# Fitting a nanobody to the surface of MSS4

How does a binder cover greasy side chains while satisfying the polar groups around them? That is the problem at this site on the guanine nucleotide exchange factor MSS4 from Homalodisca liturata, where strands bearing hydrophobic residues lie beside acidic loops. Every structure and binding outcome here is computed, not measured.

Target sequence: MSGNNDLNSTVDVQSLIEEGKNKQTVFCIQCPSKILCKGVGHYKEIEFSLPNAGPKKIGSEGGVDKEVLKDYWQVDNIYDFENIGYSNTVDGHKYLICADCEVGPLGWQNLETKASYLAVARVKYGD

Starting nanobody: QVQLVESGGGLAKPGGSLRLSCVATGTLSSRGLKGWYRQAPGKDRELVAEIWRNGFAIYADSVKGRFTISRDDAKNAVYLQMSDLKSEDTAVYYCNIQRYLGRNRAGEGEDYWGQGTRVTVSS

Numbering is sequential along each chain, not by an antibody scheme. Of the nanobody's binding loops, CDR1 starts beside target D100 and E102, CDR2 over target Y95, I97 and P105, and CDR3 along target I78 to Y86. Each candidate modifies the working design, the best so far, and is compared with it.

## 1. What does Q to R at position 98 do?

Result: Predicted binding is about the same, and the substitution is not kept. In CDR3, Q98 only grazes target N88, and arginine finds no lasting partner.

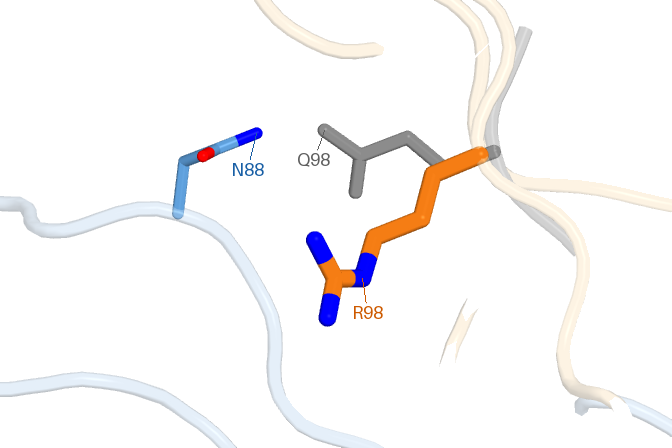
Q to R at position 98 near target N88, with the old side chain gray, the new one orange and the target blue. Here and below, any dashes link polar atoms that lie close in one sampled model; a bond that most other predictions lack is treated as absent in the text.

## 2. What about W to F at position 52 with G to Y at position 109?

Result: The pair performs about equally in silico, so the starting design stays. In CDR2, phenylalanine retains tryptophan's packing against target S87, Y95, I97, G104 and P105. Neither residue at CDR3 position 109 makes a consistent contact.

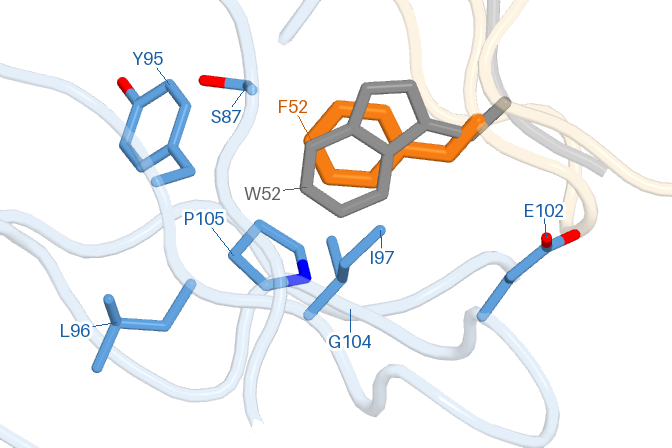
W to F at position 52, with target S87, Y95, I97 and P105.

## 3. How do F to H at position 56 and Y to H at position 100 fare?

Result: This candidate is predicted to bind worse and is dropped. In CDR2, F56 rests against target P51, Y95 and P105, whereas histidine reaches only P51. In CDR3, H100 preserves tyrosine's contacts and adds target I97. Lost hydrophobic coverage at 56 is a plausible cause, though not an isolated one.

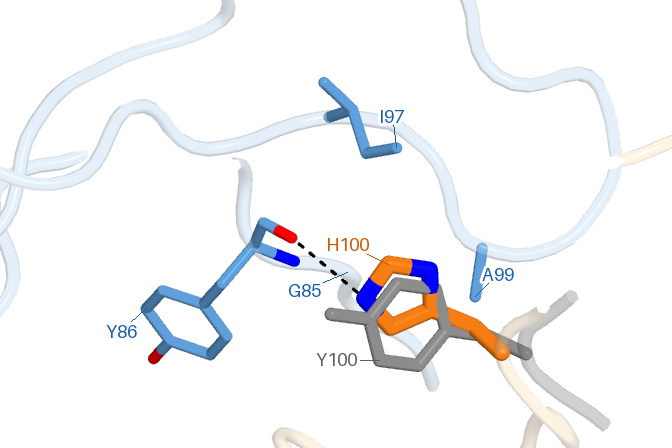
Y to H at position 100, with target G85, Y86, I97 and A99.

## 4. What does G to Y at position 109 do alone?

Result: It is expected to help, and Y109 joins the working design. Neither residue touches the target consistently, so contacts do not explain the gain. The comparison suggests that F52 cancels this benefit in candidate 2.

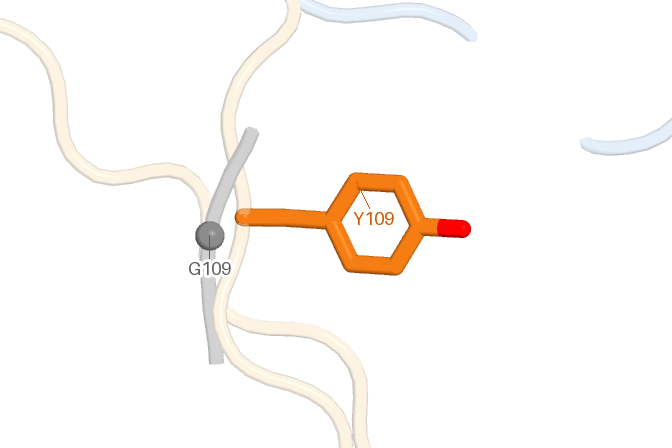
G to Y at position 109, with no target residue close enough to draw.

## 5. What follows from I to D at position 58?

Result: The modelled interaction gets weaker, so I58 stays. This CDR2 isoleucine lies against target N88, V90 and Y95. Aspartate gives up that packing and puts a negative charge near target D91, which probably repels it.

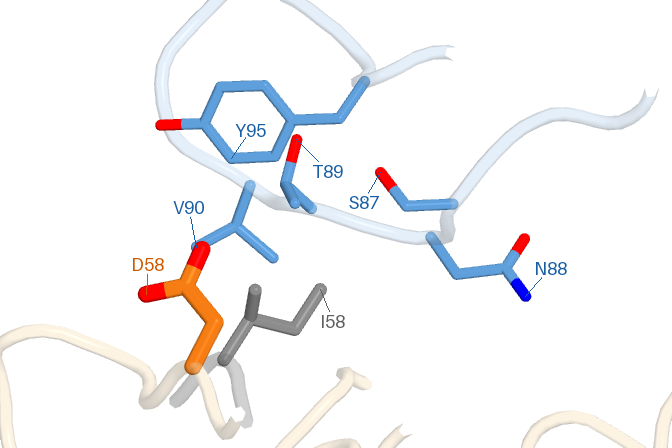
I to D at position 58, with target N88, V90 and Y95.

## 6. What about F to V at position 56 with N to T at position 104?

Result: The pair underperforms in silico and is set aside. The smaller V56 touches target A53 and P105 but misses P51 and Y95. In CDR3, T104 loses asparagine's backbone hydrogen bond to target E82. Either substitution could be responsible.

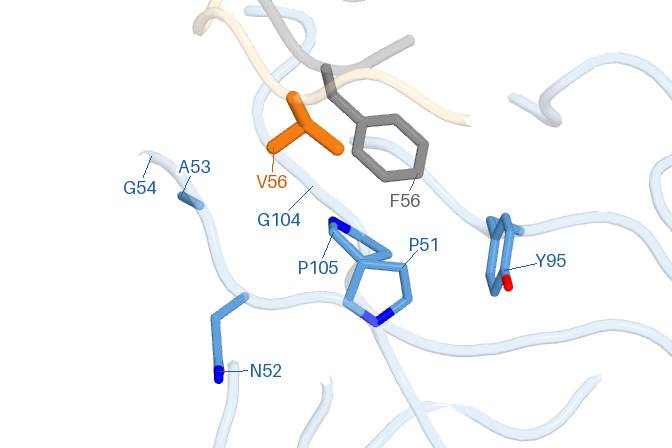
F to V at position 56, with target P51, A53, Y95 and P105.

## 7. How do I to V at position 58 and Y to E at position 100 fare?

Result: Predicted binding is far worse, and neither is kept. V58 holds target V90 and Y95 but loses N88. Y100 packs against target G85, Y86 and A99 and hydrogen-bonds to the Y86 backbone, while glutamate merely skims that strand. Another negative charge may also suit this acidic site poorly.

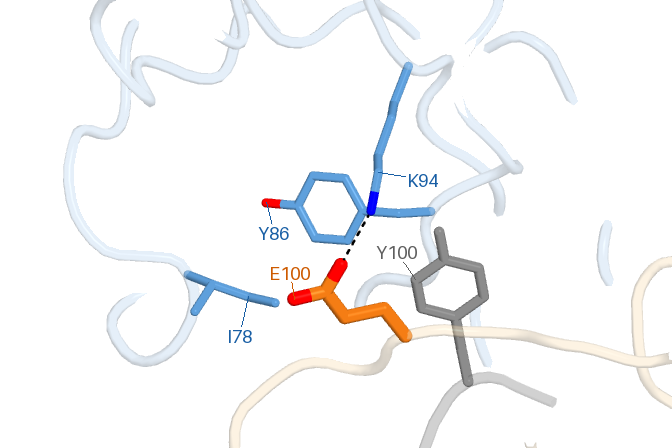
Y to E at position 100, with the old binder overlaid on the new pose beside target I78, Y86 and K94.

## 8. What happens with R to S at both positions 53 and 103?

Result: The modelled interaction is essentially unchanged, and both arginines stay. In CDR2, S53 replaces packing against target E102 with a hydrogen bond. In CDR3, S103 exchanges glancing contacts for a backbone hydrogen bond to target D100. Neither positive charge appears essential.

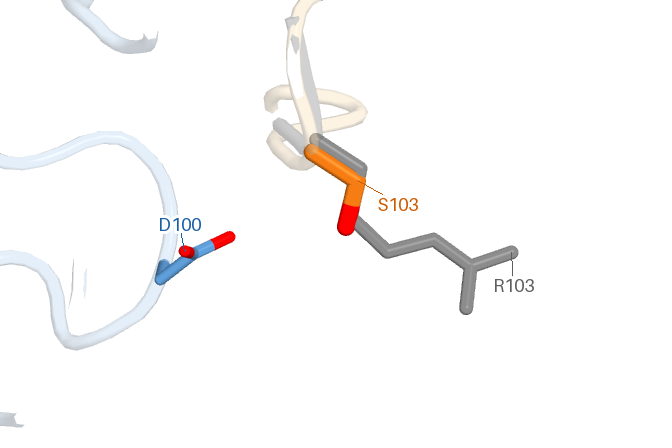
R to S at position 103, with target D100.

## 9. What about L to I at position 33 with Y to P at position 100?

Result: This candidate outperforms in silico and becomes the working design. In CDR1, I33 touches target I97 just as leucine does. P100 keeps only the contact with target A99, but binder Y109 now supplies the hydrogen bond to the target Y86 backbone. Proline may shape the loop to allow that handover, although the two substitutions cannot be credited separately.

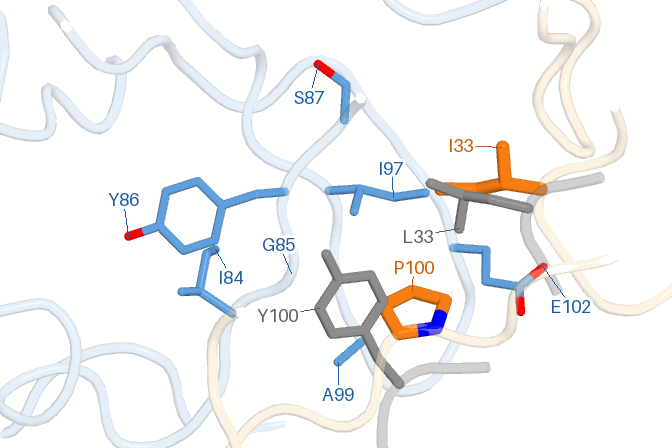
Y to P at position 100 and L to I at position 33, with target G85, Y86, I97 and A99.

## 10. How do W to F at position 52 and N to G at position 104 fare?

Result: They are expected to hurt greatly and are discarded. W52 now spans target S87, Y95, L96, I97, G104 and P105, while phenylalanine covers only S87 and I97. Binder position 104 makes only faint contacts either way, so suspicion falls on the smaller ring.

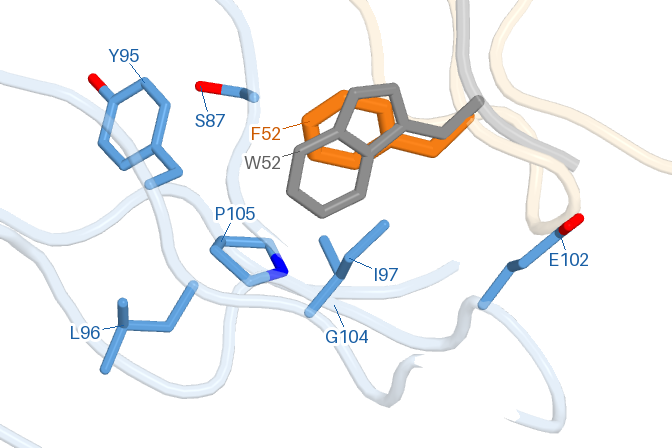
W to F at position 52, with target S87, Y95, L96, I97 and P105.

## 11. What follows from F to Y at position 56 and Q to L at position 98?

Result: The pair is far inferior by the score and is not adopted. Y56 keeps target P51 but loses Y95 and P105, perhaps because its hydroxyl fits poorly, while L98 remains peripheral. Elsewhere, binder E50 loses its hydrogen bond to the target N88 backbone, and binder K64 its salt bridge to target D91.

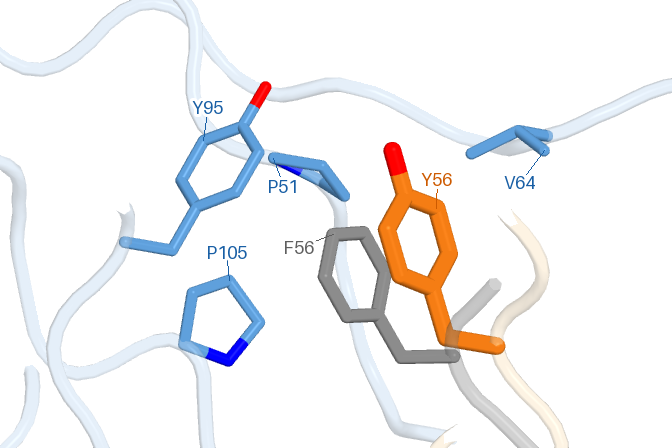
F to Y at position 56, with target P51, V64, Y95 and P105.

## 12. What does W to F at position 52 do alone?

Result: The modelled interaction gets much weaker, so W52 stays. Phenylalanine retains target S87, Y95 and I97 but loses L96, G104 and P105. Tryptophan's larger ring system apparently spans this patch more reliably, though candidate 2 suggests that the cost depends on the surrounding sequence.

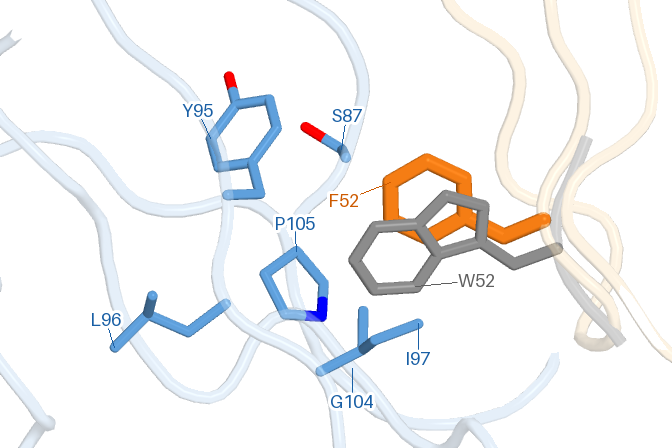
W to F at position 52, with target Y95, L96, I97, G104 and P105.

## 13. What about Q to R at position 98 with N to G at position 104?

Result: This candidate is predicted to bind better, and both substitutions carry forward. R98, like glutamine, only brushes target N88. Binder G104 restores the backbone hydrogen bond to target E82 that disappears in candidate 9, possibly through glycine's flexibility. Neither substitution is tested alone in this background, so the gain belongs to the pair.

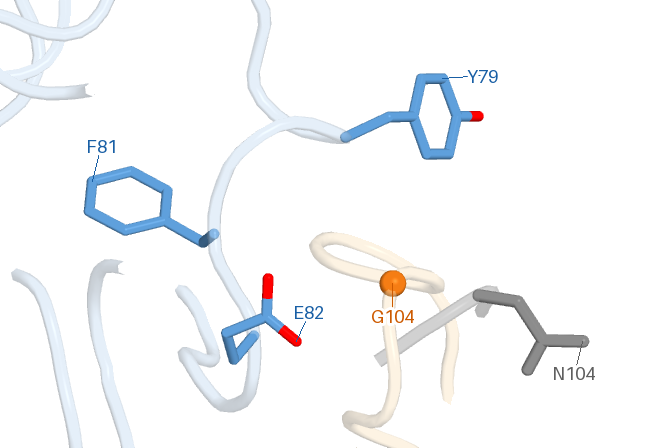
N to G at position 104, with target Y79, F81 and E82.

## 14. How do W to V at position 52 and N to L at position 54 fare?

Result: The pair is inferior by the score and is dropped. Of tryptophan's broad patch, valine reaches only target I97. Nearby in CDR2, L54 touches target V103, but its side chain cannot replace asparagine's hydrogen bond to the target G104 backbone. Both losses may contribute.

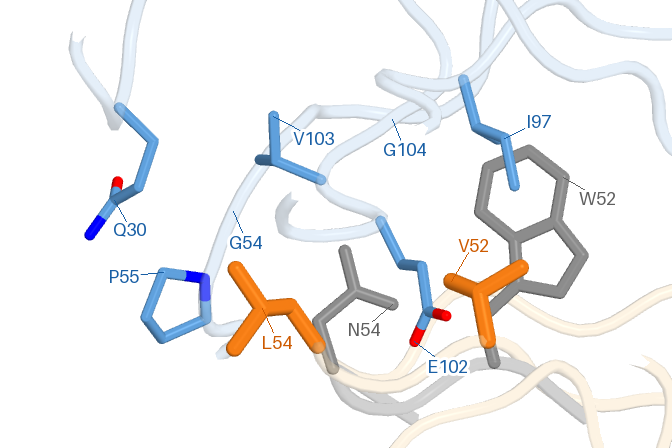
W to V at position 52 and N to L at position 54, with target I97, V103 and G104.

## 15. What happens with E to K at position 50 and Y to M at position 109?

Result: The candidate underperforms severely in silico and is rejected. In CDR2, E50 hydrogen-bonds to target N88 and its backbone, while Y109 bonds to the target Y86 backbone. Lysine reverses the charge and methionine lacks a hydroxyl, so these bonds may fail, but the new complex is too uncertain to assign contacts.

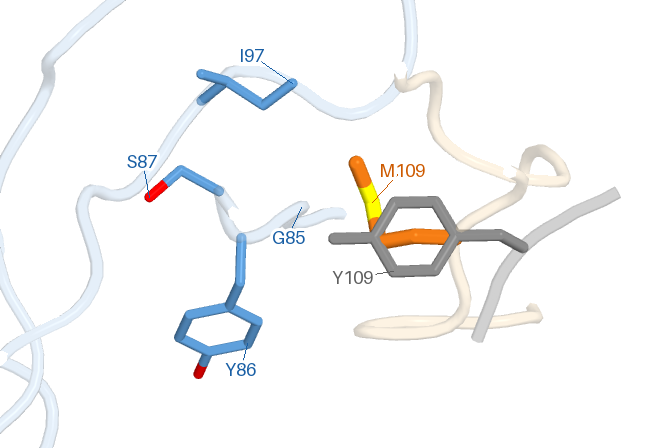
Y to M at position 109, with target G85, Y86, S87 and I97.

## 16. What about I to Q at position 58 with A to L at position 106?

Result: These substitutions are expected to hurt, and the working design stands. In CDR3, L106 extends beyond target I78 to Y79, F81, N83 and I84. However, Q58 loses target N88, and binder E50 loses its bond to that residue's backbone. The added packing apparently fails to offset disruption elsewhere.

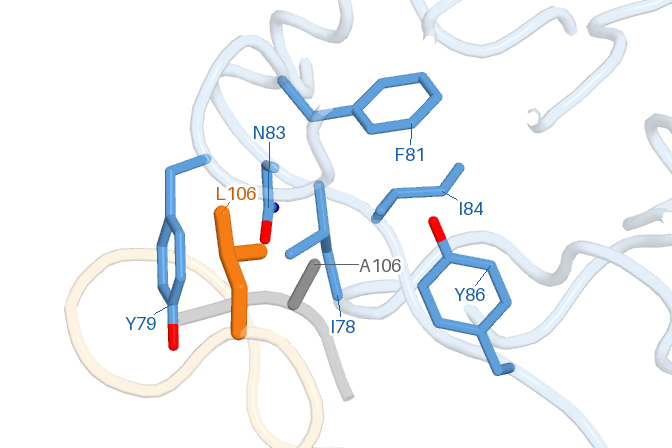
A to L at position 106, with target I78, Y79, F81, N83 and I84.

## What does MSS4 want from a binder?

The best design is candidate 13, predicted to bind far better than the start, with a confidently modelled interface. Its new residues are I33, R98, P100, G104 and Y109.

Final nanobody: QVQLVESGGGLAKPGGSLRLSCVATGTLSSRGIKGWYRQAPGKDRELVAEIWRNGFAIYADSVKGRFTISRDDAKNAVYLQMSDLKSEDTAVYYCNIRRPLGRGRAGEYEDYWGQGTRVTVSS

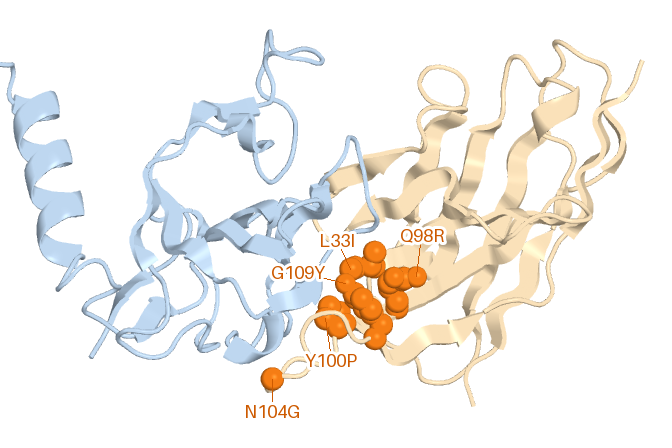
The final complex, with the target pale blue, the binder pale orange and side chains that differ from the start as orange spheres.

The predictions favor a hydrophobic CDR2 face around target Y95: a broad tryptophan at 52, phenylalanine at 56 and isoleucine at 58. Around it, they favor hydrogen-bonding side chains, with binder E50 meeting target N88, binder N54 the target G104 backbone, and binder Y109 the target Y86 backbone. In CDR3, the favored combination has a compact proline at 100 against target G85 and A99, and a glycine at 104 whose backbone pairs with target E82.

The predictions argue against shrinking binder position 52 or placing an acid at 58, near target D91. Less certainly, because the evidence comes from paired substitutions, they disfavor smaller or more polar residues at 56, lysine at 50 and glutamate at 100.